Mutating an antibody Fv against a DUF397 domain-containing protein

The target is a DUF397 domain-containing protein from Streptomycetaceae.

Target sequence: MQARKVDLYARDLTQAQWVKSSACPYGYRPHCVEVAHLGEGAVAIRDSAHRDLPPLRFTAEEWAAFRDGVREGEFG

Starting Fv, with its heavy (H:) and light (L:) chains each numbered sequentially: VH: EVQLVESGGGLVQPGGSLRLSCAASGFTSTDLFMHWVRQAPGKGLEWVASIYLEDSYTYYADSVKGRFTISADTSKNTAYLQMNSLRAEDTAVYYCARTSEDPDKQAIEYWGQGTLVTVSS VL: DIQMTQSPSSLSASVGDRVTITCRASQSNKAKVAWYQQKPGKAPKLLIYSDSNLQSGVPSRFSGSRSGTDFTLTISSLQPEDFATYYCQQFDDDNRATFGQGTKVEIK

Backbone model:
Amino acid sequence: MQARKVDLYARDLTQAQWVKSSACPYGYRPHCVEVAHLGEGAVAIRDSAHRDLPPLRFTAEEWAAFRDGVREGEFG
Amino acid sequence: EVQLVESGGGLVQPGGSLRLSCAASGFTSTDLFMHWVRQAPGKGLEWVASIYLEDSYTYYADSVKGRFTISADTSKNTAYLQMNSLRAEDTAVYYCARTSEDPDKQAIEYWGQGTLVTVSS
Amino acid sequence: DIQMTQSPSSLSASVGDRVTITCRASQSNKAKVAWYQQKPGKAPKLLIYSDSNLQSGVPSRFSGSRSGTDFTLTISSLQPEDFATYYCQQFDDDNRATFGQGTKVEIK
């Protein structure tokens, strides 16, 4: 069962596990996209330079569509 | 061709302040980190602070946070370490260092000669 | 944060000996490890970057390797100029640099 958008934004993320791509080199760039997996395919993303700002939260369906688009080269 | 030269070290009393400078030459980009790394007498290397020159984003070791400020003036090719509320445990040789321009290295490639800071009554 | 535990703290060896120095990261991450050589009164010098790659000008008797959270620097045949202190280092997810405590290599 996939969480609704409103439910994702009600969650407390203080204990979320944030990861960045290995393609964002350690000690080379201060700014990376960070991703936290919220369960059942839902995710949050944030800017590692502005971690005090609210992260963006996406349903599993939204994230899957984004990943497919990235894989197909639609964004770059 | 890259050179880093530290200055500003000396003897200072506990609670005092000191400003270190790192004059750099041979830089081709502001898209890099500058670091301060210190070494207490007879001890190992300890990272102190870093600044990303492009946008002045800064990072500090917990032991110095709130007391030390790293900054840079790219027009003068110079990085600074303002050290306030100095303690005896801050006594060390302070190295200015720079991360490699090659992102695949993920390493501190360039080091200055160091400047000695002694915090003593 | 990540701690780098380096061993041994010191060792004695003869010219020609094979020397092995190990660092262990307290947590797994994908950061690469660098190795530095420091002689008395001198700044550290980069030897190995990205776990296993030789910095320009570093002799091929130096090598680096990684197995999980264990990192190894090897000197295949110790030379007189290799008597120095060696440090491992990595950056964490917050771009903080963490050094091992050092290994002093001394003449036996």

All the structures and binding effects described here come from computational prediction, and none has been measured.

Trial 1 makes two mutations in CDR-L3, L:Phe91Leu and L:Asp94Arg. The starting design, which serves as the baseline, has no reliable placement on the target, so neither old residue has a known partner. By the model, the variant is less likely to bind. It also lacks a dependable pose, so contacts cannot tell us whether losing the ring or reversing the charge matters more.

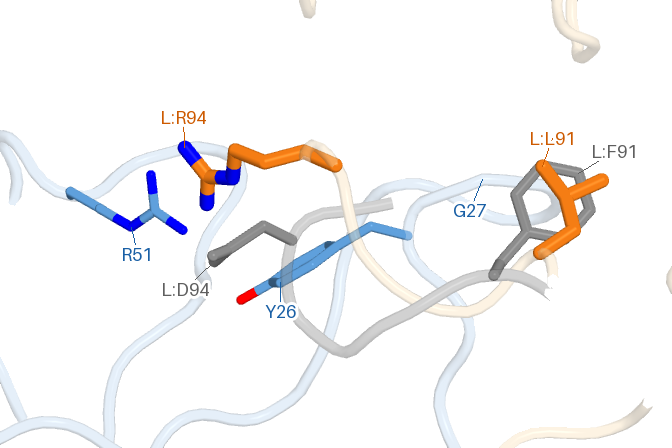
L:Phe91Leu and L:Asp94Arg near target Tyr26, Gly27 and Arg51, with old side chains in gray, new ones in orange and target residues in blue. The close-ups each come from a single predicted structure, whose polar contacts are dashed; some don't hold up in repeat predictions, and the text doesn't count them.

Trial 2 changes two neighboring acids in the same loop with L:Asp93Glu and L:Asp94Pro, again with no contacts to go on. The model rates this variant less likely to bind, and its placement stays uncertain. Proline removes a charge and restricts the backbone, which might disturb the loop, but its effect cannot be separated from that of the longer acid.

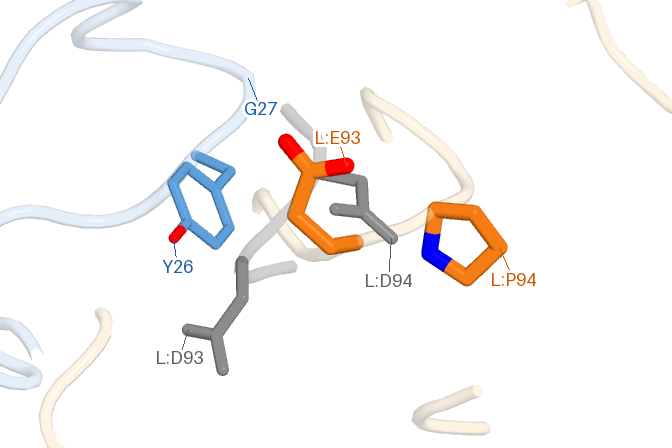
L:Asp93Glu and L:Asp94Pro beside target Tyr26 and Gly27.

Trial 3 pairs H:Tyr57Thr in CDR-H2 with L:Phe91Leu, replacing two aromatic residues whose partners are unknown. Binding becomes less likely, by the model, and no clear pose emerges. Both variants carrying L:Leu91 have now fallen behind, though each has a second mutation that could be responsible.

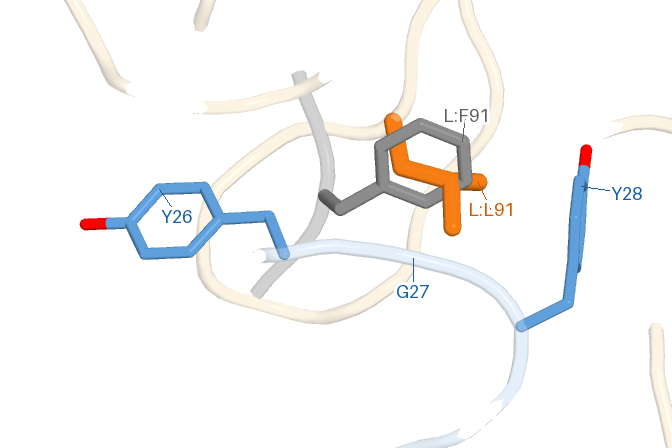
L:Phe91Leu with target Tyr26, Gly27 and Tyr28.

Trial 4 takes a ring out of CDR-H2 with H:Tyr52Leu and adds one to CDR-H3 with H:Ser100Tyr. Neither original residue can be assigned a contact. This pair, too, is predicted to be less likely to bind. With the complex still unresolved, there is no structural explanation to offer.

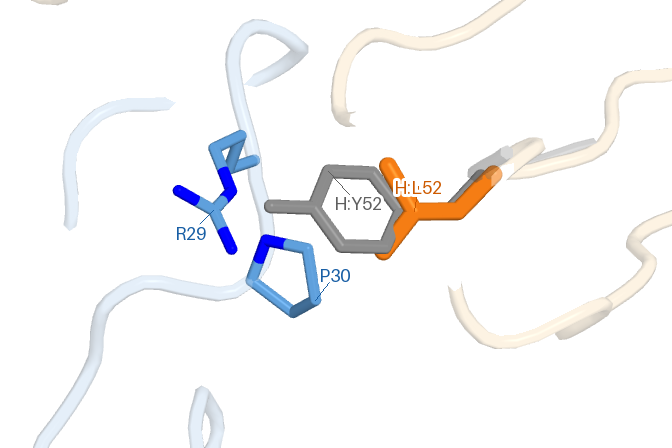
H:Tyr52Leu near target Arg29 and Pro30.

Trial 5 combines H:Ser100Ile and L:Phe91Gln, at two positions with no established partners. The model judges the result less likely to bind than the baseline and gives it no trustworthy pose. One site becomes more hydrophobic and the other more polar, and either change could be the costly one.

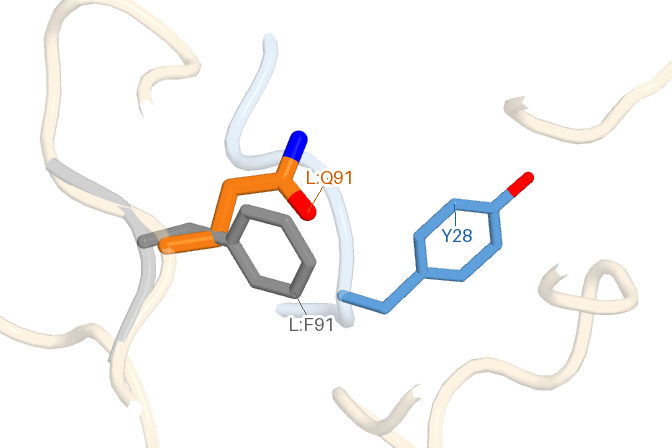
L:Phe91Gln beside target Tyr28.

In trial 6, H:Tyr52Gln accompanies L:Asn95Ser in CDR-L3. What the tyrosine and asparagine touch is still unknown. The variant is less likely to bind, by the model. Both replacements can form hydrogen bonds, but without a settled pose we cannot say whether either finds a partner.

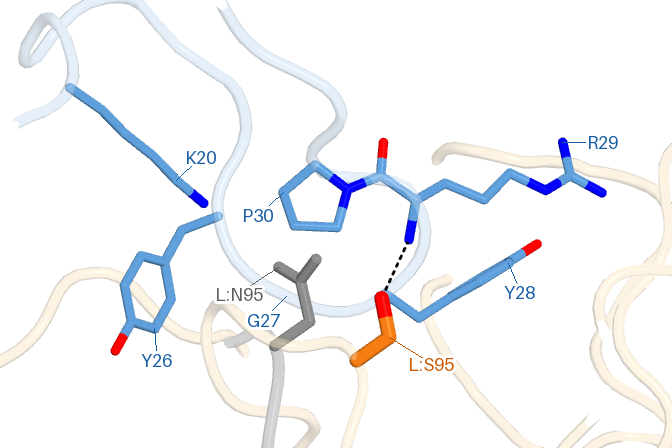
L:Asn95Ser with target Lys20 and the stretch from Tyr26 to Pro30.

Trial 7 puts branched hydrophobic side chains in place of two small polar ones, through H:Asp55Ile in CDR-H2 and H:Ser100Val. Neither old residue has a defined contact. The prediction is that binding is less likely, and the placement remains doubtful. Every larger replacement for H:Ser100 has fared poorly, but always alongside another mutation.

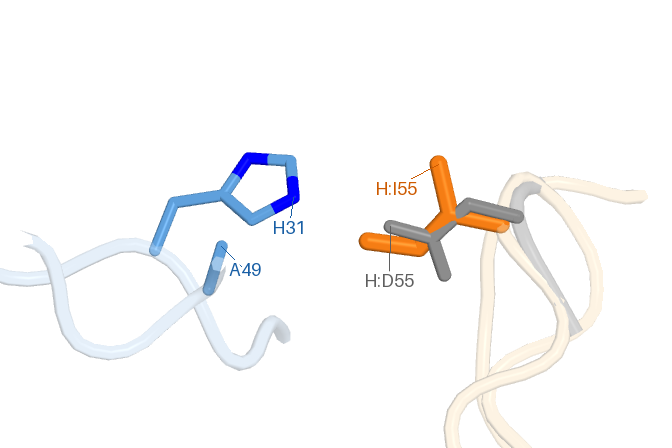
H:Asp55Ile near target His31 and Ala49.

Trial 8 brings together H:Gln106Glu in CDR-H3 and L:Asn29Thr in CDR-L1, both without known partners. By the model, the variant is about as likely to bind as before. It gains no reliable pose, so the result says little about what these positions tolerate. The starting design remains the baseline.

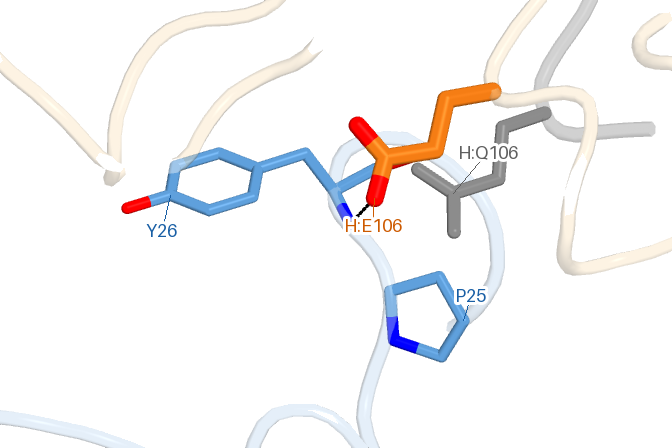
H:Gln106Glu beside target Pro25 and Tyr26.

Trial 9 makes the single mutation H:Asp55Glu, lengthening an acid with no assigned contact by one methylene group. The model finds this design more likely to bind, and it becomes the baseline. There is now a pose to interpret, in which H:Glu55 forms a hydrogen bond to target His31. Since the charge is unchanged, the likely advantage is reach: glutamate can carry its carboxylate to partners that aspartate may fall short of.

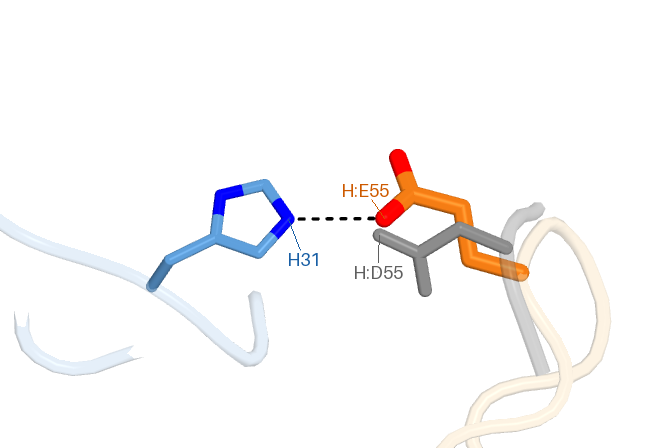
H:Asp55Glu with target His31.

Trial 10 introduces H:Phe33Val in CDR-H1 and H:Tyr57Asp in CDR-H2. In the baseline, H:Phe33 lies against the target loop at Gly27, Tyr28, Arg29 and Pro30, while H:Tyr57 rests on Pro30 and His31. The double mutant is far more likely to bind, by the model, and both mutations are carried forward.

H:Val33 touches only Tyr28, and H:Tyr52 gains packing against Gly27, Tyr28 and Arg29. H:Asp57 keeps the Pro30 contact and hydrogen-bonds to His31. Meanwhile H:Glu55 loses its bond to His31, the backbone of H:Glu101 loses one to Tyr28, and H:Gln106 leaves Pro25. Plausibly the smaller valine lets the target loop settle against H:Tyr52 while the aspartate takes over the histidine, although neither mutation is tested alone. Removing bulk can help when a neighbor is well placed to fill the space.

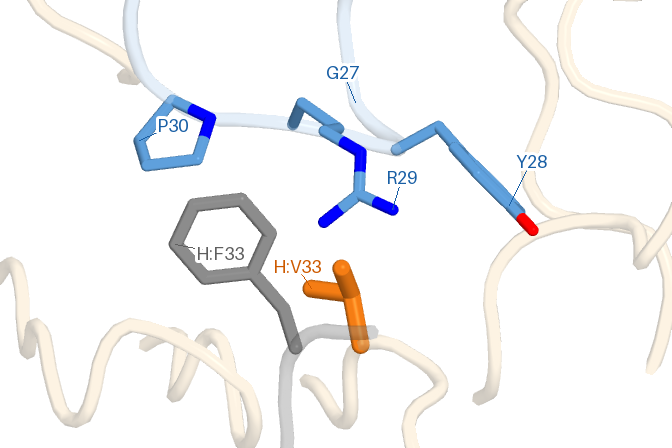
H:Phe33Val with target Gly27, Tyr28, Arg29 and Pro30.

Trial 11 combines H:Tyr52Phe with H:Thr99Val in CDR-H3, removing a hydroxyl group at each site. H:Tyr52 packs along target Gly27 to Pro30, and H:Thr99 touches Gly27 and Tyr28 while hydrogen-bonding to the Gly27 backbone. The model makes this variant far less likely to bind, and the pose is no longer reliable. The lost threonine bond is a tempting explanation, but a double mutant cannot establish it.

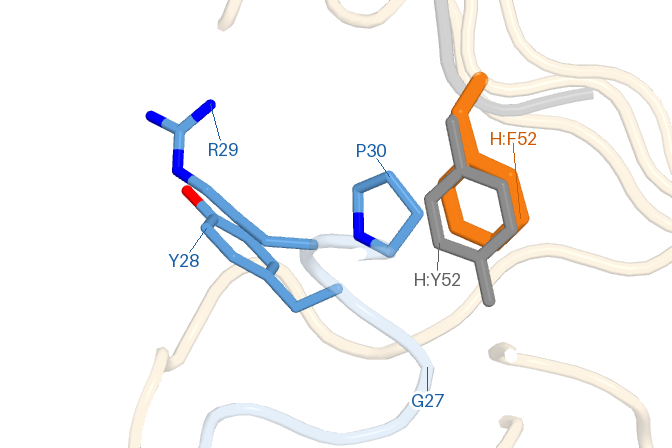
H:Tyr52Phe overlaid near target Gly27, Tyr28, Arg29 and Pro30.

Trial 12 tests H:Tyr52Phe alone, at the ring that lies along those same four target residues. Binding is far less likely, by the model, and again there is no dependable pose. This mutation is therefore enough to produce a loss like that in trial 11. The contacts do not explain why, since H:Tyr52 shows packing but no hydrogen bond to the target. Its hydroxyl may help position the ring or support the binder's own loops, but that is conjecture.

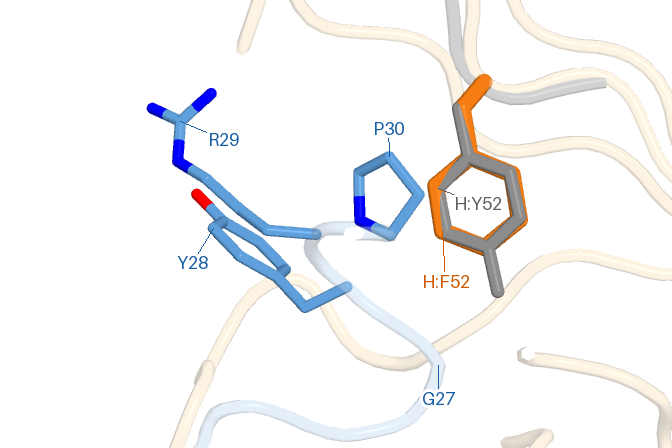
H:Tyr52Phe overlaid beside the target loop from Gly27 to Pro30.

Trial 13 joins H:Tyr52Phe to H:Glu54Leu, also in CDR-H2. The tyrosine covers target Gly27 to Pro30, and the glutamate forms a salt bridge with Arg29. This variant is predicted to be far less likely to bind, with no convincing placement. The phenylalanine alone could account for that, and the added hydrophobic side chain does not rescue it.

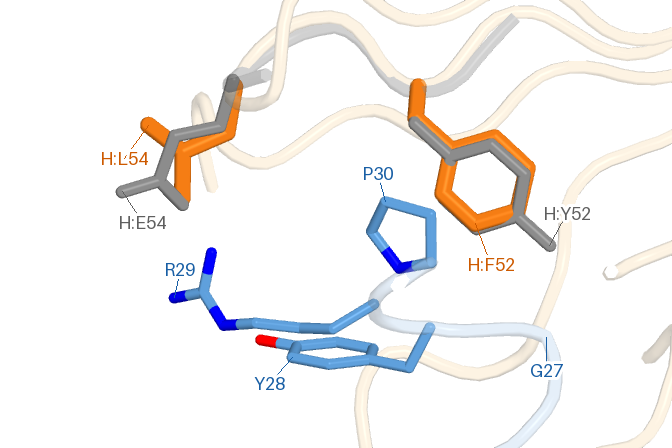
H:Tyr52Phe and H:Glu54Leu overlaid near target Gly27, Tyr28, Arg29 and Pro30.

Trial 14 makes H:Glu54Leu by itself, replacing the acid that pairs with target Arg29. By the model, the likelihood of binding is essentially unchanged, and the baseline keeps its glutamate. H:Leu54 only grazes the arginine, so the salt bridge appears dispensable here. Charge pairs near water often contribute little, because both partners can be hydrated instead, and other nearby acids on the binder may compensate.

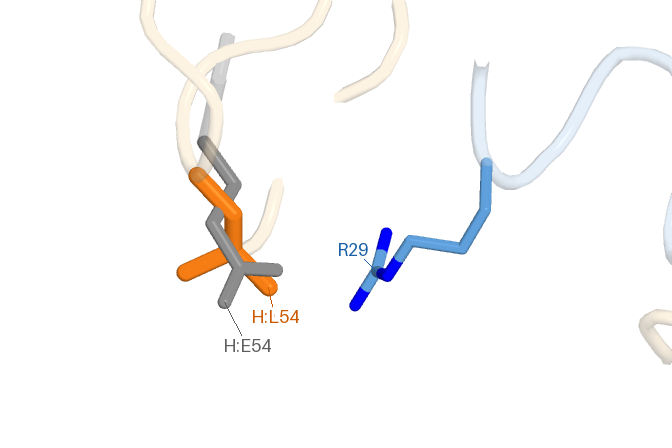
H:Glu54Leu beside target Arg29.

Trial 15 pairs H:Thr99Val with H:Ala107Gly, both in CDR-H3. The threonine packs against target Gly27 and Tyr28 and bonds to the Gly27 backbone, whereas the alanine makes no consistent target contact. The model rates the variant more likely to bind, and it becomes the baseline with both mutations.

H:Val99, similar in shape to threonine, preserves the packing, and H:His35 now touches Gly27 and hydrogen-bonds to its backbone. H:Asp57 gains packing on His31, while H:Val33 loses Tyr28. The target backbone thus exchanges one polar partner for another, which probably makes a nonpolar residue acceptable at H:99. H:Gly107 has no steady contact either, but it might give the loop room to adjust, so the gain belongs to the pair.

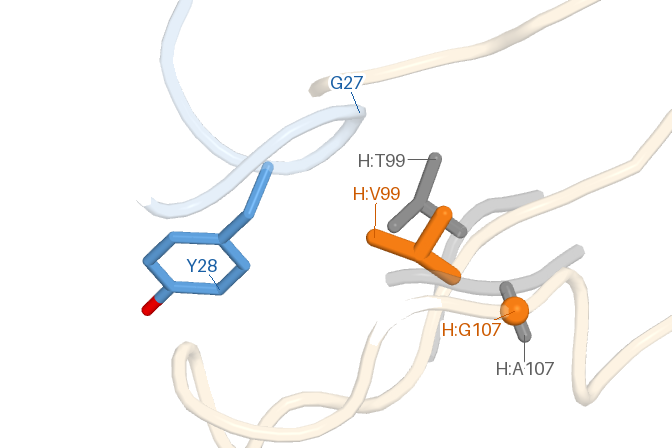
H:Thr99Val and H:Ala107Gly with target Gly27 and Tyr28.

Trial 16 makes H:Pro103Val in CDR-H3 and L:Asp93Thr in CDR-L3. The proline rests on target Tyr28. L:Asp93 packs against Lys20 and Tyr26, hydrogen-bonds to Tyr26 and the Lys20 backbone, and uses its own backbone to bond to Lys20 and Arg51. It also sits close to the like charge of target Glu34. The variant is far less likely to bind, by the model.

The pose shifts, leaving H:Val103 against Arg29 and L:Thr93 against Ser22 and Tyr26 with none of the aspartate's hydrogen bonds. H:Tyr52 loses Tyr28, H:Glu55 loses a salt bridge with Arg29, and H:Asp57 loses its bond to His31. In exchange, H:Tyr52 bonds to the Gly27 backbone and H:Gln106 packs on Pro25 and Tyr28. Dismantling the polar network probably costs more than relieving the repulsion gains, though losing the rigid proline could also drive the shift.

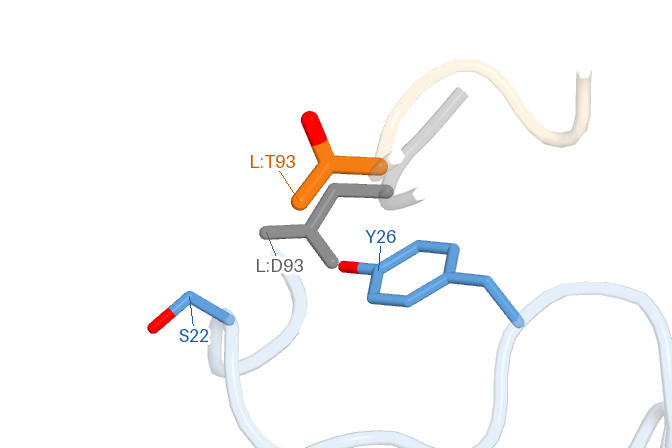
L:Asp93Thr overlaid near target Ser22 and Tyr26.

Trial 17 places aspartate at two sites with H:Glu55Asp and H:Val99Asp. The glutamate forms a salt bridge with target Arg29 and packs on Pro30, and the valine lies against Gly27 and Tyr28. The model finds binding far less likely and can no longer place the binder with confidence. Shortening H:55 reverses the helpful mutation of trial 9, while a carboxylate at H:99 would probably lose hydration in a closely packed spot. Either or both may be responsible.

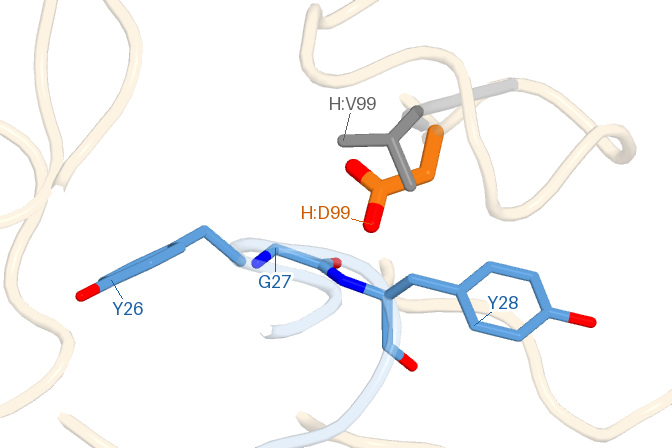
H:Val99Asp overlaid near target Tyr26, Gly27 and Tyr28.

The best design overall is the one from trial 15, carrying H:Phe33Val, H:Asp55Glu, H:Tyr57Asp, H:Thr99Val and H:Ala107Gly on an unchanged light chain. By the model it is far more likely to bind than the starting design, although its predicted interface is only moderately confident.

Final sequence: VH: EVQLVESGGGLVQPGGSLRLSCAASGFTSTDLVMHWVRQAPGKGLEWVASIYLEESDTYYADSVKGRFTISADTSKNTAYLQMNSLRAEDTAVYYCARVSEDPDKQGIEYWGQGTLVTVSS VL: DIQMTQSPSSLSASVGDRVTITCRASQSNKAKVAWYQQKPGKAPKLLIYSDSNLQSGVPSRFSGSRSGTDFTLTISSLQPEDFATYYCQQFDDDNRATFGQGTKVEIK

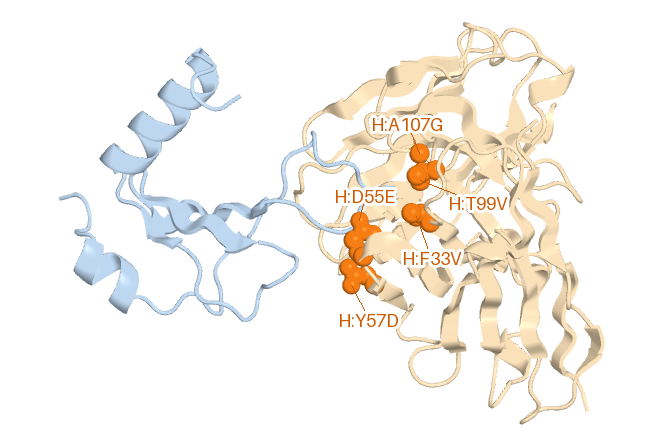
The final complex, with the target in pale blue, the binder in pale orange and the side chains that differ from the start as orange spheres.

The predictions favor a binder that surrounds the target loop from Tyr26 to His31. The strongest evidence is for tyrosine at H:52, lying along Gly27 to Pro30, where even phenylalanine is a poor substitute. Around it they favor compact, uncharged packing, with H:Val99 against Gly27 and Tyr28, H:Pro103 on Tyr28, and H:His35 satisfying the Gly27 backbone. Small residues at H:33 and H:107 accompany the gains, though neither is tested alone.

Near target Arg29 and His31, the predictions favor acids of suitable length: glutamate at H:55 and aspartate at H:57, with H:Tyr59 packing on Pro30. H:Asp31 and H:Glu54 also pair with Arg29, but the latter can be replaced with little predicted effect.

The rest of the modelled interface draws on L:Lys30 along target Val19 to Ser22, H:Gln106 bonding to the backbone of Ser22 and Cys24, and the L:Phe91 ring on Tyr26 and Gly27. L:Asp93 supplies hydrogen bonds around Lys20 and Tyr26, L:Asp94 pairs with Arg51, and L:Asn95 bonds to the Pro30 backbone. The predictions argue most clearly against replacing H:Tyr52 or shortening H:Glu55. More tentatively, since the evidence comes from paired mutations, they discourage a charge at H:99, added bulk at H:100, and disturbing H:Pro103 or the aromatic and polar residues of CDR-L3.